# Fitting an antibody to a Fur family regulator

How can an antibody hold a surface rich in arginine and histidine? These side chains are comfortable in water, so a binder must replace the water it displaces with well-placed charges and hydrogen bonds, while also covering the nonpolar patches between them. That is the problem posed by this site on a Fur family transcriptional regulator from Saccharothrix.

Target sequence: MLQHTFGGVNGPRSRAQRDVVLRVLADLPGPSTAHAIHHHALDTGVRIGLTTIYRHLASLVRAGTVAAMVDHAGLHLYYLRSGDEHSNTLMCTECGCGVPVNAAVVTHWAMRTAVDHGFSDLSLSIALTGVCSRCRSTEGR

Starting antibody variable domains: VH: EVQLVESGGGLVQPGGSLRLSCAASGFTFSDFEMTWVRQAPGKGLEWVSYIVDYSGRAYYADSVKGRFTISRDNSKNTLYLQMNSLRAEDTAVYYCARENESDDVSGTDVWGQGTLVTVSS VL: DIQMTQSPSSLSASVGDRVTITCQASQDIDGDLNWYQQKPGKAPKLLIYDASNLHTGVPSRFSGSGSGTDFTFTISSLQPEDIATYYCQQDGLIPVTFGQGTKVEIK

In silico complex, binder last:
Amino acid sequence: MLQHTFGGVNGPRSRAQRDVVLRVLADLPGPSTAHAIHHHALDTGVRIGLTTIYRHLASLVRAGTVAAMVDHAGLHLYYLRSGDEHSNTLMCTECGCGVPVNAAVVTHWAMRTAVDHGFSDLSLSIALTGVCSRCRSTEGR
Amino acid sequence: EVQLVESGGGLVQPGGSLRLSCAASGFTFSDFEMTWVRQAPGKGLEWVSYIVDYSGRAYYADSVKGRFTISRDNSKNTLYLQMNSLRAEDTAVYYCARENESDDVSGTDVWGQGTLVTVSS
Amino acid sequence: DIQMTQSPSSLSASVGDRVTITCQASQDIDGDLNWYQQKPGKAPKLLIYDASNLHTGVPSRFSGSGSGTDFTFTISSLQPEDIATYYCQQDGLIPVTFGQGTKVEIK
């Protein structure tokens, strides 16, 4: 027990901090920046630093629990993977806002189509883009 | 050397206002969250306010909420506390302090010398 | 808000004595507990962070232990320069809260 510190990602405090990050991601309505995650944690009464949030996000992304994406403006956004391979994001091409959507019907259709034609090891890529209602109401975008 | 120096304390009447300043040197100010902690004469430490390093987002003890405003100017390496509607129970030494959250240190690791605020008729 | 309760409120001990101070949180704070020393007329100084980690430059006679709600601070061999008031602090939840302090004197 000598020389050990509990500052890394595997200690008891580190696990509590990781759980805070996961809970905040579950509370947020969609993909979010590390800054938004940080502000939400603080606003709910948990004291945690931005550097710690980045470290846990990186670890959670490597573990496959959290997904990262880059919006049209180059901002890194994070969200919980559902464990459901059917989850997708609808992105606005004008402002880059994203809405998580369930693509289960599309995924099931694709898998059935592959089986019906004798294919295995299906790879499916879904990109959902459009113009959100806010951007449609702003002439000249 | 890492240093925090408070100024702006003094004697003020109840209901008055006072602005405290904290000059930081010896470290990259914009990388650190900052706090004010006060200590009434002969009493213990009381957290007052906390401000995020990269924004103006701030959090306050209930005893000062709505009356005190913490702010920072990262270009001047300076932390501020605007104190309005002062009361006798606000009489204390006010400490500026740095919050550290790294693998090697966690907690309030650098403190200023404190500045005395006395609220009295 | 989390209340931090220190025990005892004051103590007197001889040079060389082992000194123990306890701190109890009103709810589980994991290991988010720090210990500070404040000498008369001076600003507080960080001694122990995250319950058990010694801050740089702090003598090894100081130590801390505990997790959850019950924490202990120990001076293994009290020295004359250790006359001070000691505070525990939780910094995992907002508002940040301190214990009432423990005044340590030399007999």
């Amino acid at each position: 027990m000598l020389q050990h510190t509990f500052g890394g990602v595997n200690g008891p405090r580190s696990r509590a901090q990781r759980d805070v990050v996961l809970r905040v991601l579950a509370d947020l309505p969609g993909p979010s920046t590390a800054h938004a995650i940080h502000h939400h944690a603080l606003d709910t009464g948990v004291r945690i630093g931005l550097t710690t949030i980045y470290r846990h996000l990186a670890s959670l992304v490597r573990a496959g629990t959290v997904a990262a994406m880059v919006d049209h403006a180059g901002l890194h956004l994070y969200y919980l993977r559902s464990g459901d391979e059917h989850s997708n994001t609808l992105m606005c091409t004008e402002c880059g806002c994203g809405v998580p959507v369930n693509a289960a019907v599309v995924t099931h259709w694709a898998m059935r189509t592959a089986v019906d034609h004798g294919f295995s090891d299906l790879s499916l890529s879904i990109a959902l883009t459009g113009v959100c209602s806010r951007c449609r109401s702003t002439e000249g975008r | 050397e890492v240093q925090l120096v408070e100024s702006g304390g003094g004697l003020v009447q109840p209901g008055g206002s006072l602005r405290l300043s904290c000059a930081a040197s010896g470290f990259t100010f914009s990388d650190f969250e900052m706090t004010w902690v006060r200590q009434a004469p002969g009493k213990g430490l009381e957290w007052v306010s906390y401000i995020v390093d990269y924004s103006g987002r701030a959090y306050y003890a209930d005893s000062v909420k709505g009356r005190f405003t913490i702010s920072r100017d990262n270009s001047k390496n300076t932390l501020y506390l605007q104190m309005n509607s002062l009361r006798a129970e606000d009489t204390a030494v006010y400490y500026c302090a740095r919050e550290n959250e790294s693998d090697d240190v966690s907690g309030t690791d650098v403190w200023g010398q404190g500045t005395l605020v006395t609220v009295s008729s | 808000d989390i209340q931090m309760t220190q025990s005892p409120s004051s103590l007197s001990a001889s040079v060389g004595d082992r000194v123990t101070i306890t701190c109890q949180a009103s709810q589980d704070i994991d290991g988010d507990l720090n210990w500070y020393q404040q000498k008369p007329g001076k600003a507080p100084k960080l001694l122990i962070y995250d319950a058990s980690n010694l801050h740089t430059g702090v003598p090894s006679r100081f130590s801390g232990s505990g997790s959850g709600t019950d924490f202990t601070f120990t001076i293994s061999s009290l020295q004359p320069e250790d006359i001070a008031t000691y505070y525990c602090q939780q910094d995992g939840l907002i508002p940040v809260t301190f214990g009432q302090g423990t005044k340590v004197e030399i007999k």

Numbering is sequential along each chain, not by an antibody convention. Nothing here was measured: all structures and effects on binding come from a model.

On the target, one helix presents Arg13, Ala16 and Gln17, and another presents His35, His38, His39, Leu42 and Asp43. A loop carrying Gly45, Val46 and Arg47 leads to a further helix bearing Thr51, Thr52 and Arg55. Each variant is compared with the parent sequence, meaning the best design so far.

## 1. Heavy-chain 57 and light-chain 30

With histidine in place of heavy-chain Arg57 and valine in place of light-chain Asp30, the antibody is predicted to bind much more weakly. In the parent, Arg57 of CDR-H2 hydrogen-bonds to the target's His39 and forms a salt bridge with Asp43, while Asp30 of CDR-L1 only grazes the target's Ala16. The variant cannot be placed reliably. Histidine, shorter and mostly neutral, may fail to sustain the salt bridge, but either change could be responsible.

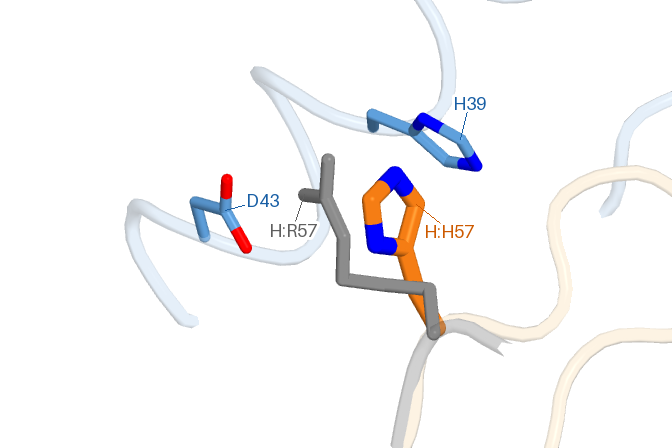
Histidine in place of heavy-chain Arg57, overlaid on the parent's pose near target His39 and Asp43, with the old side chain gray, the new one orange and target residues blue. In every panel, a dashed line is a polar contact in that particular model; the discussion ignores those that don't recur across predictions.

## 2. Heavy-chain 54 and 59

Asparagine in place of heavy-chain Tyr54, with serine in place of heavy-chain Tyr59, makes predicted binding far weaker. Both tyrosines belong to CDR-H2. Tyr54 lies against the target's His35, His38, His39 and Leu50, hydrogen-bonding to His38 and His39. Tyr59 covers the target's Leu42 and hydrogen-bonds to Asp43. No dependable pose emerges, plausibly because small polar side chains offer neither the reach nor the surface of these rings.

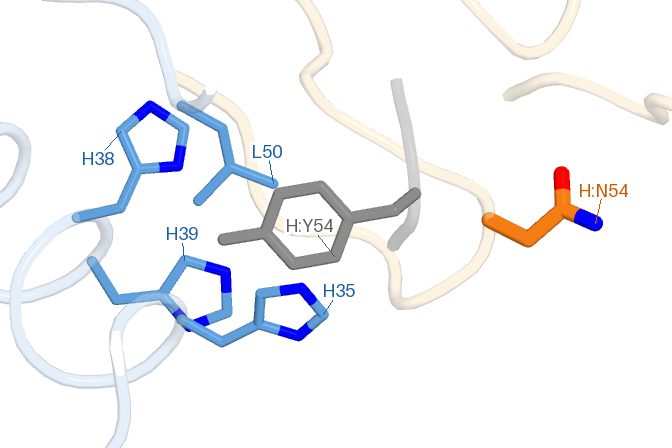
Asparagine in place of heavy-chain Tyr54, overlaid on the parent's pose with target His35, His38, His39 and Leu50.

## 3. Heavy-chain 57 and 107

Lysine in place of heavy-chain Arg57 and alanine in place of heavy-chain Gly107 give higher predicted affinity. Lysine keeps the salt bridge to the target's Asp43 and still rests against His39, though without the hydrogen bond. Position 107, in CDR-H3, makes no lasting contact before or after, but nearby heavy-chain Glu99 now leans on the target's Arg47. Alanine may stiffen the loop, although its contribution cannot be separated from lysine's. Both changes enter the parent sequence.

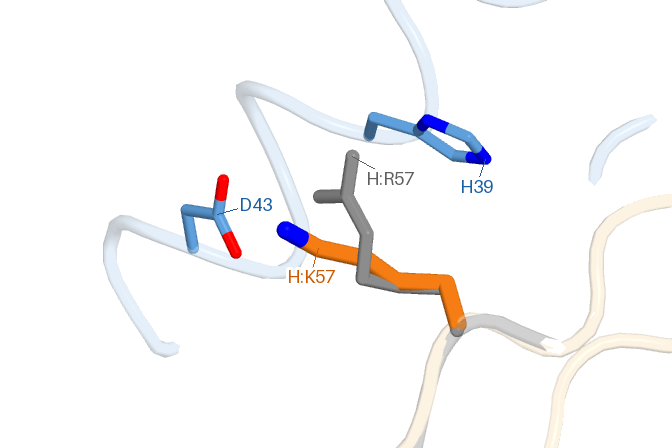
Lysine in place of heavy-chain Arg57, with target His39 and Asp43.

## 4. Heavy-chain 54

Predicted binding is weaker with phenylalanine in place of heavy-chain Tyr54. Only a hydroxyl is removed, yet the ring loses its hold on the target's histidines and Leu50. Heavy-chain Ser55 also gives up its hydrogen bond to the target's His39, and new bonds to that residue from heavy-chain Asp53 and Tyr59 do not compensate. The hydroxyl probably anchors the ring among the histidines, which can both donate and accept hydrogen bonds.

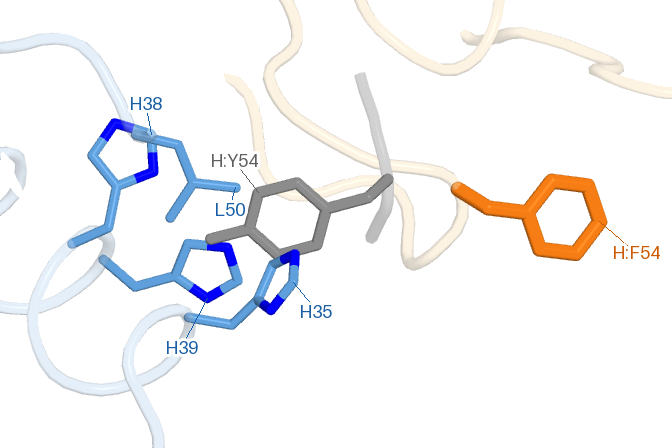
Phenylalanine in place of heavy-chain Tyr54, with target His35, His38, His39 and Leu50.

## 5. Light-chain 32 and 96

Asparagine in place of light-chain Asp32 and proline in place of light-chain Val96 leave predicted affinity about the same. At position 32 in CDR-L1, the salt bridge to the target's Arg13 becomes a hydrogen bond. Proline, like valine, only brushes the target's Arg47 from CDR-L3. The charge at 32 seems dispensable, perhaps because other acids lie near Arg13. Neither change is kept.

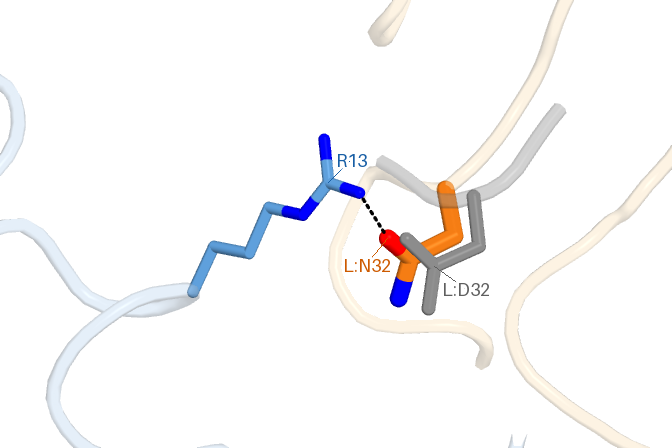
Asparagine in place of light-chain Asp32, with target Arg13.

## 6. Light-chain 30

With histidine in place of light-chain Asp30, the antibody is predicted to bind more tightly. The aspartate sits against the target's Arg13 without forming a salt bridge, whereas the histidine settles against Ala16. Heavy-chain Asn100 and Val105 and light-chain Tyr49 also pick up contact with the target's Leu2. A largely neutral ring probably suits alanine's methyl group better than a carboxylate does. His30 joins the parent sequence.

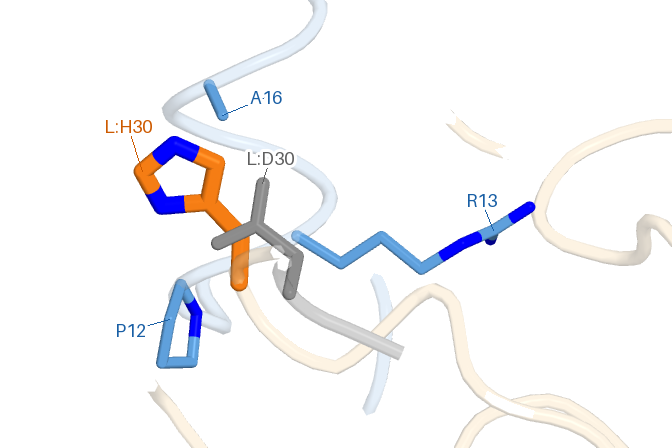
Histidine in place of light-chain Asp30, with target Pro12, Arg13 and Ala16.

## 7. Light-chain 30 and 49

Predicted affinity is lower with aspartate in place of light-chain His30 and histidine in place of light-chain Tyr49. The restored aspartate only skims the target's Pro12, Arg13 and Ala16. At framework position 49, tyrosine's contact with the target's Leu2 and its hydrogen bond to the Gln3 backbone both disappear. Undoing the gain at position 30 could explain the result, so the cost of His49 is uncertain.

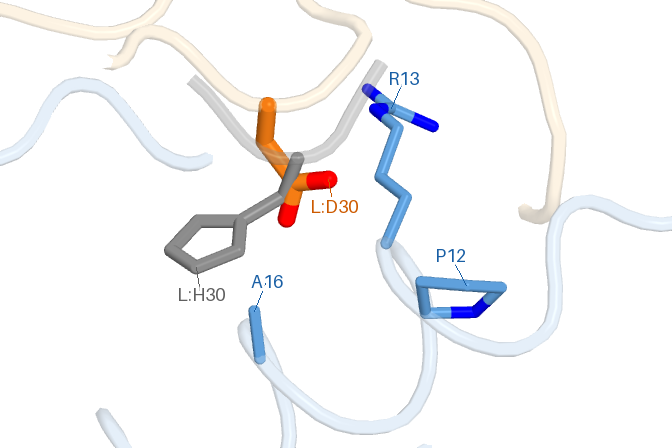
Aspartate in place of light-chain His30, with target Pro12, Arg13 and Ala16.

## 8. Light-chain 94

Valine in place of light-chain Ile94 is predicted to make the antibody bind more weakly. From CDR-L3, isoleucine spans the target's Leu42, Gly45, Val46 and Arg47. Valine preserves the backbone hydrogen bond with Gly45 but no longer reaches Leu42 or Val46. Being a carbon smaller, it likely leaves this nonpolar patch underfilled.

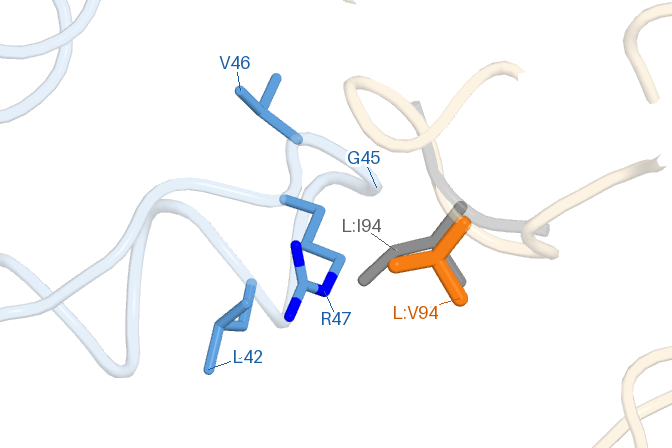
Valine in place of light-chain Ile94, with target Leu42, Gly45, Val46 and Arg47.

## 9. Heavy-chain 106

Aspartate in place of heavy-chain Ser106 leaves predicted binding essentially unchanged. Serine in CDR-H3 hydrogen-bonds to the target's Arg47, while aspartate forms salt bridges with both Arg13 and Arg47. Meanwhile, several contacts with the target's Leu2 vanish. That loss, or the cost of stripping water from another acid, may cancel the gain. The parent sequence stands.

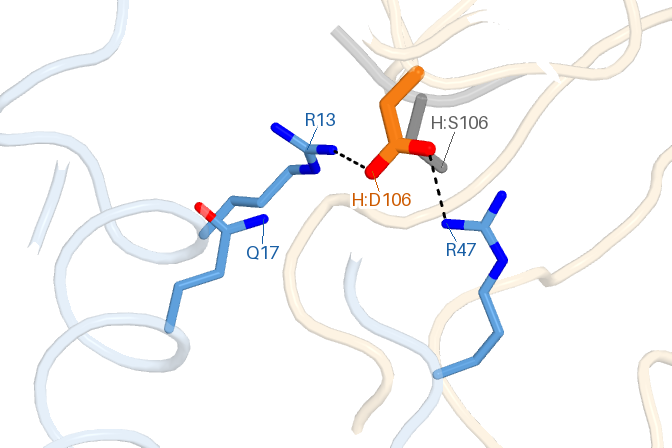
Aspartate in place of heavy-chain Ser106, with target Arg13, Gln17 and Arg47.

## 10. Light-chain 50 and 92

Serine in place of light-chain Asp50 and threonine in place of light-chain Gly92 lower predicted affinity. Asp50 of CDR-L2 forms a salt bridge with the target's Arg13, and serine falls out of contact. Threonine in CDR-L3 retains glycine's backbone hydrogen bond with the target's Arg47. The missing salt bridge is the more visible explanation, though a branched side chain replacing glycine could also strain its loop.

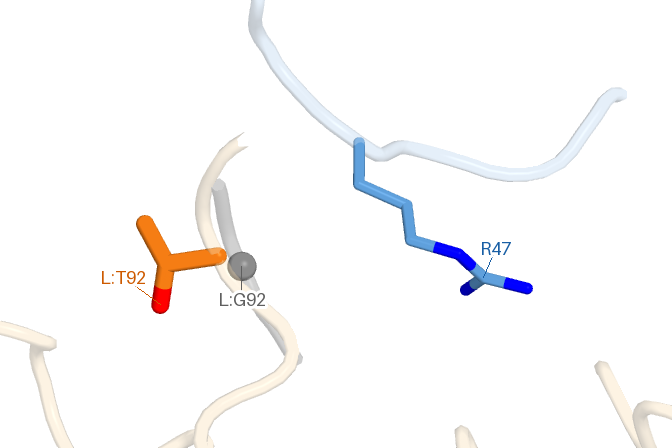
Threonine in place of light-chain Gly92, with target Arg47.

## 11. Heavy-chain 50 and 103

With arginine in place of heavy-chain Tyr50 and glutamate in place of heavy-chain Asp103, predicted binding is far weaker. Tyr50 of CDR-H2 lies against the target's Leu42 and Arg47, and Asp103 of CDR-H3 against Arg55. The model finds no trustworthy arrangement for the variant. Bringing a positive charge up to a leucine and an arginine looks the harsher change, but neither is tested alone.

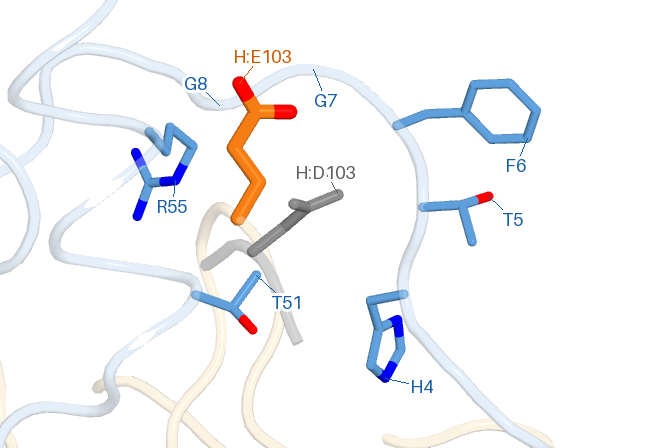
Glutamate in place of heavy-chain Asp103, with target His4 through Gly8, Thr51 and Arg55.

## 12. Heavy-chain 33

The antibody is predicted to bind much more weakly with aspartate in place of heavy-chain Glu33. This CDR-H1 glutamate forms a salt bridge with the target's Arg47, and once it is shortened the complex has no reliable pose. The charge is identical, so the likely issue is reach: the carboxylate apparently needs that extra methylene to meet the target.

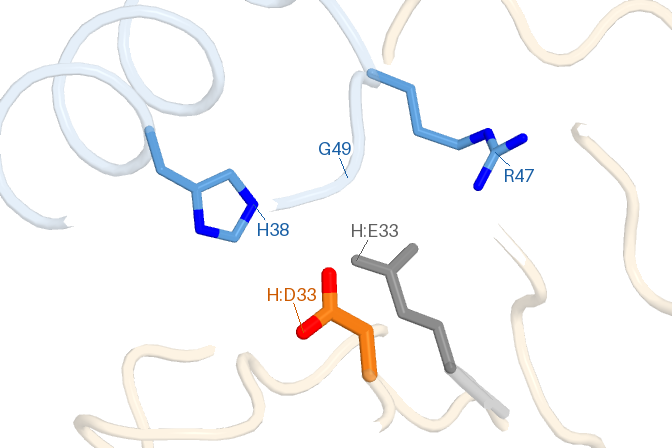
Aspartate in place of heavy-chain Glu33, with target His38, Arg47 and Gly49.

## 13. Heavy-chain 107 and light-chain 31

Predicted affinity hardly moves with asparagine in place of heavy-chain Ala107 and arginine in place of light-chain Gly31. Alanine's faint contact with the target's Leu2 goes, and the arginine in CDR-L1 merely grazes the target's Gly7 and Arg13. CDR-H3 trades Leu2 contacts for hydrogen bonds to the target's Thr51 and Thr52. Both positions seem peripheral, and neither change is retained.

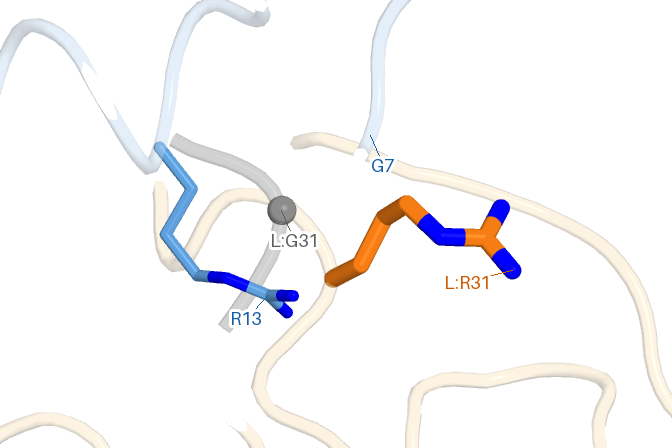
Arginine in place of light-chain Gly31, with target Gly7 and Arg13.

## 14. Light-chain 32

Arginine in place of light-chain Asp32 gives about the same predicted binding, despite reversing the charge. The salt bridge with the target's Arg13 is lost, but the new side chain lies against that residue and hydrogen-bonds to the Arg47 backbone. Heavy-chain Asp104 switches its salt bridge from the target's Arg55 to Arg13, which may explain the tolerance. The parent sequence keeps Asp32.

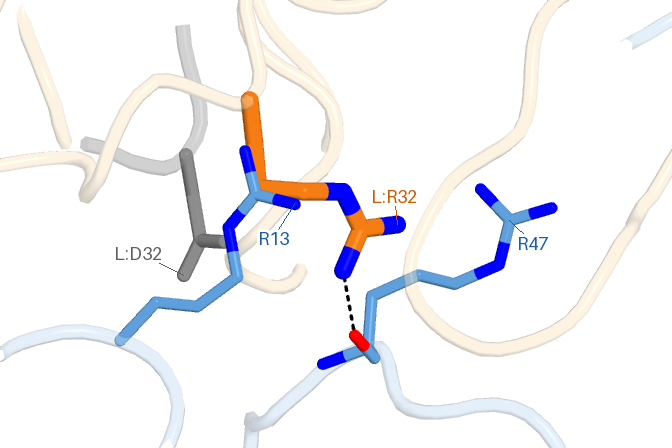
Arginine in place of light-chain Asp32, with target Arg13 and Arg47.

## 15. Heavy-chain 52 and 99

Alanine in place of heavy-chain Val52 and serine in place of heavy-chain Glu99 send predicted affinity much lower. In the parent, Val52 of CDR-H2 touches the target's His38, and Glu99 of CDR-H3 forms a salt bridge with Arg47. The variant's position on the target is unresolved. Losing nonpolar bulk, losing the charge, or both could account for this.

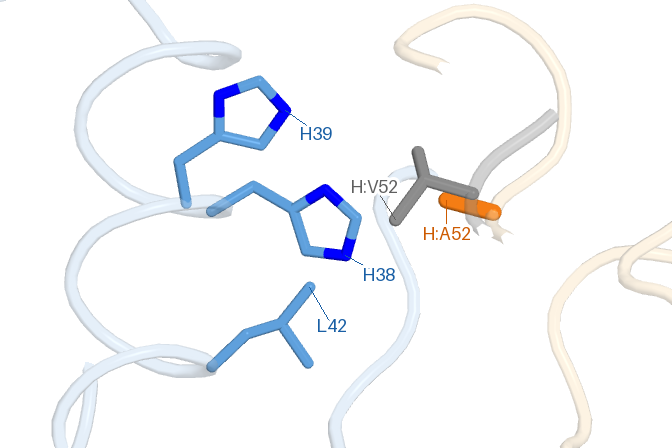
Alanine in place of heavy-chain Val52, overlaid on the parent's pose with target His38, His39 and Leu42.

## 16. Heavy-chain 59

With tryptophan in place of heavy-chain Tyr59, predicted binding is weaker. Tryptophan still covers the target's Leu42 and hydrogen-bonds to Asp43, but fits less closely against Asp43. Heavy-chain Val52 also loses touch with the target's His38. The larger ring may nudge CDR-H2 out of position along the helix.

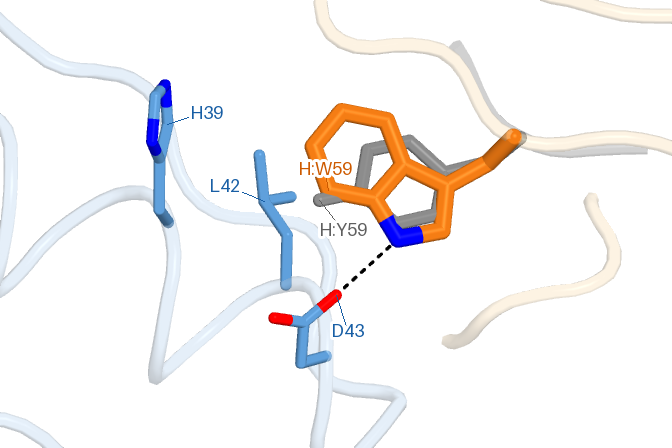
Tryptophan in place of heavy-chain Tyr59, with target His39, Leu42 and Asp43.

## 17. Heavy-chain 106 and light-chain 32

Given aspartate in place of heavy-chain Ser106 and alanine in place of light-chain Asp32, the antibody is predicted to bind more tightly. Where serine offered a hydrogen bond to the target's Arg47, Asp106 forms salt bridges with Arg13 and Arg47 and hydrogen-bonds to Gln17. Ala32 gives up its predecessor's salt bridge but stays against the target's Arg13.

Asp106 alone made no difference in variant 9, so removing Asp32 may relieve crowding among acids around the same arginine. Alanine is never tried alone, however, and could help in its own right. Both changes are kept.

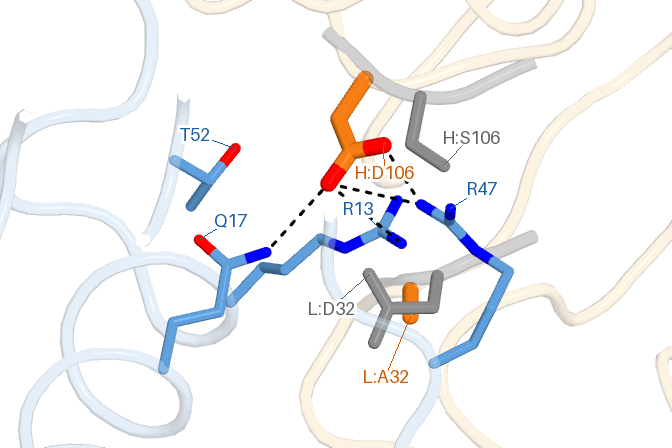
Aspartate in place of heavy-chain Ser106 and alanine in place of light-chain Asp32, with target Arg13, Gln17, Arg47 and Thr52.

## The resulting design

Variant 17 is the best overall, with a confidently modelled interface and much higher predicted affinity than the start. It carries heavy-chain Lys57, Asp106 and Ala107 and light-chain His30 and Ala32.

Final sequences: VH: EVQLVESGGGLVQPGGSLRLSCAASGFTFSDFEMTWVRQAPGKGLEWVSYIVDYSGKAYYADSVKGRFTISRDNSKNTLYLQMNSLRAEDTAVYYCARENESDDVDATDVWGQGTLVTVSS VL: DIQMTQSPSSLSASVGDRVTITCQASQDIHGALNWYQQKPGKAPKLLIYDASNLHTGVPSRFSGSGSGTDFTFTISSLQPEDIATYYCQQDGLIPVTFGQGTKVEIK

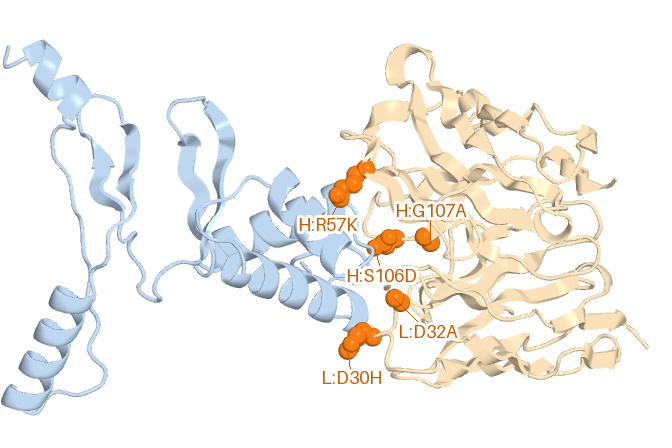
The whole final complex, with the target pale blue, the antibody pale orange and side chains that differ from the start as orange spheres.

## What this target wants from a binder

Along the target's histidine-rich helix, the predictions favor heavy-chain tyrosines: Tyr54 with its hydroxyl among the histidines, and Tyr59 across Leu42 and Asp43. A long positive side chain at heavy-chain 57 suits the target's Asp43. Heavy-chain Glu33 appears to need its full length, and in the final model it hydrogen-bonds to the target's His38. Heavy-chain Tyr50, Val52 and Glu99 are prudent to keep, though each was changed only in a pair.

Around the target's Arg13 and Arg47, placement of acids seems to matter more than their number. The favored arrangement has aspartates at heavy-chain 106 and light-chain 50 and 91, alanine at light-chain 32, and light-chain His30 against the target's Ala16. The target's loop is best met by light-chain Ile94 and by backbone hydrogen bonds from CDR-L3.

The predictions argue against shortening heavy-chain Glu33 or light-chain Ile94, removing the hydroxyl of heavy-chain Tyr54, or enlarging heavy-chain Tyr59. They give little reason to chase contacts with the target's Leu2, which come and go, or to assume that an added salt bridge is a gain by itself.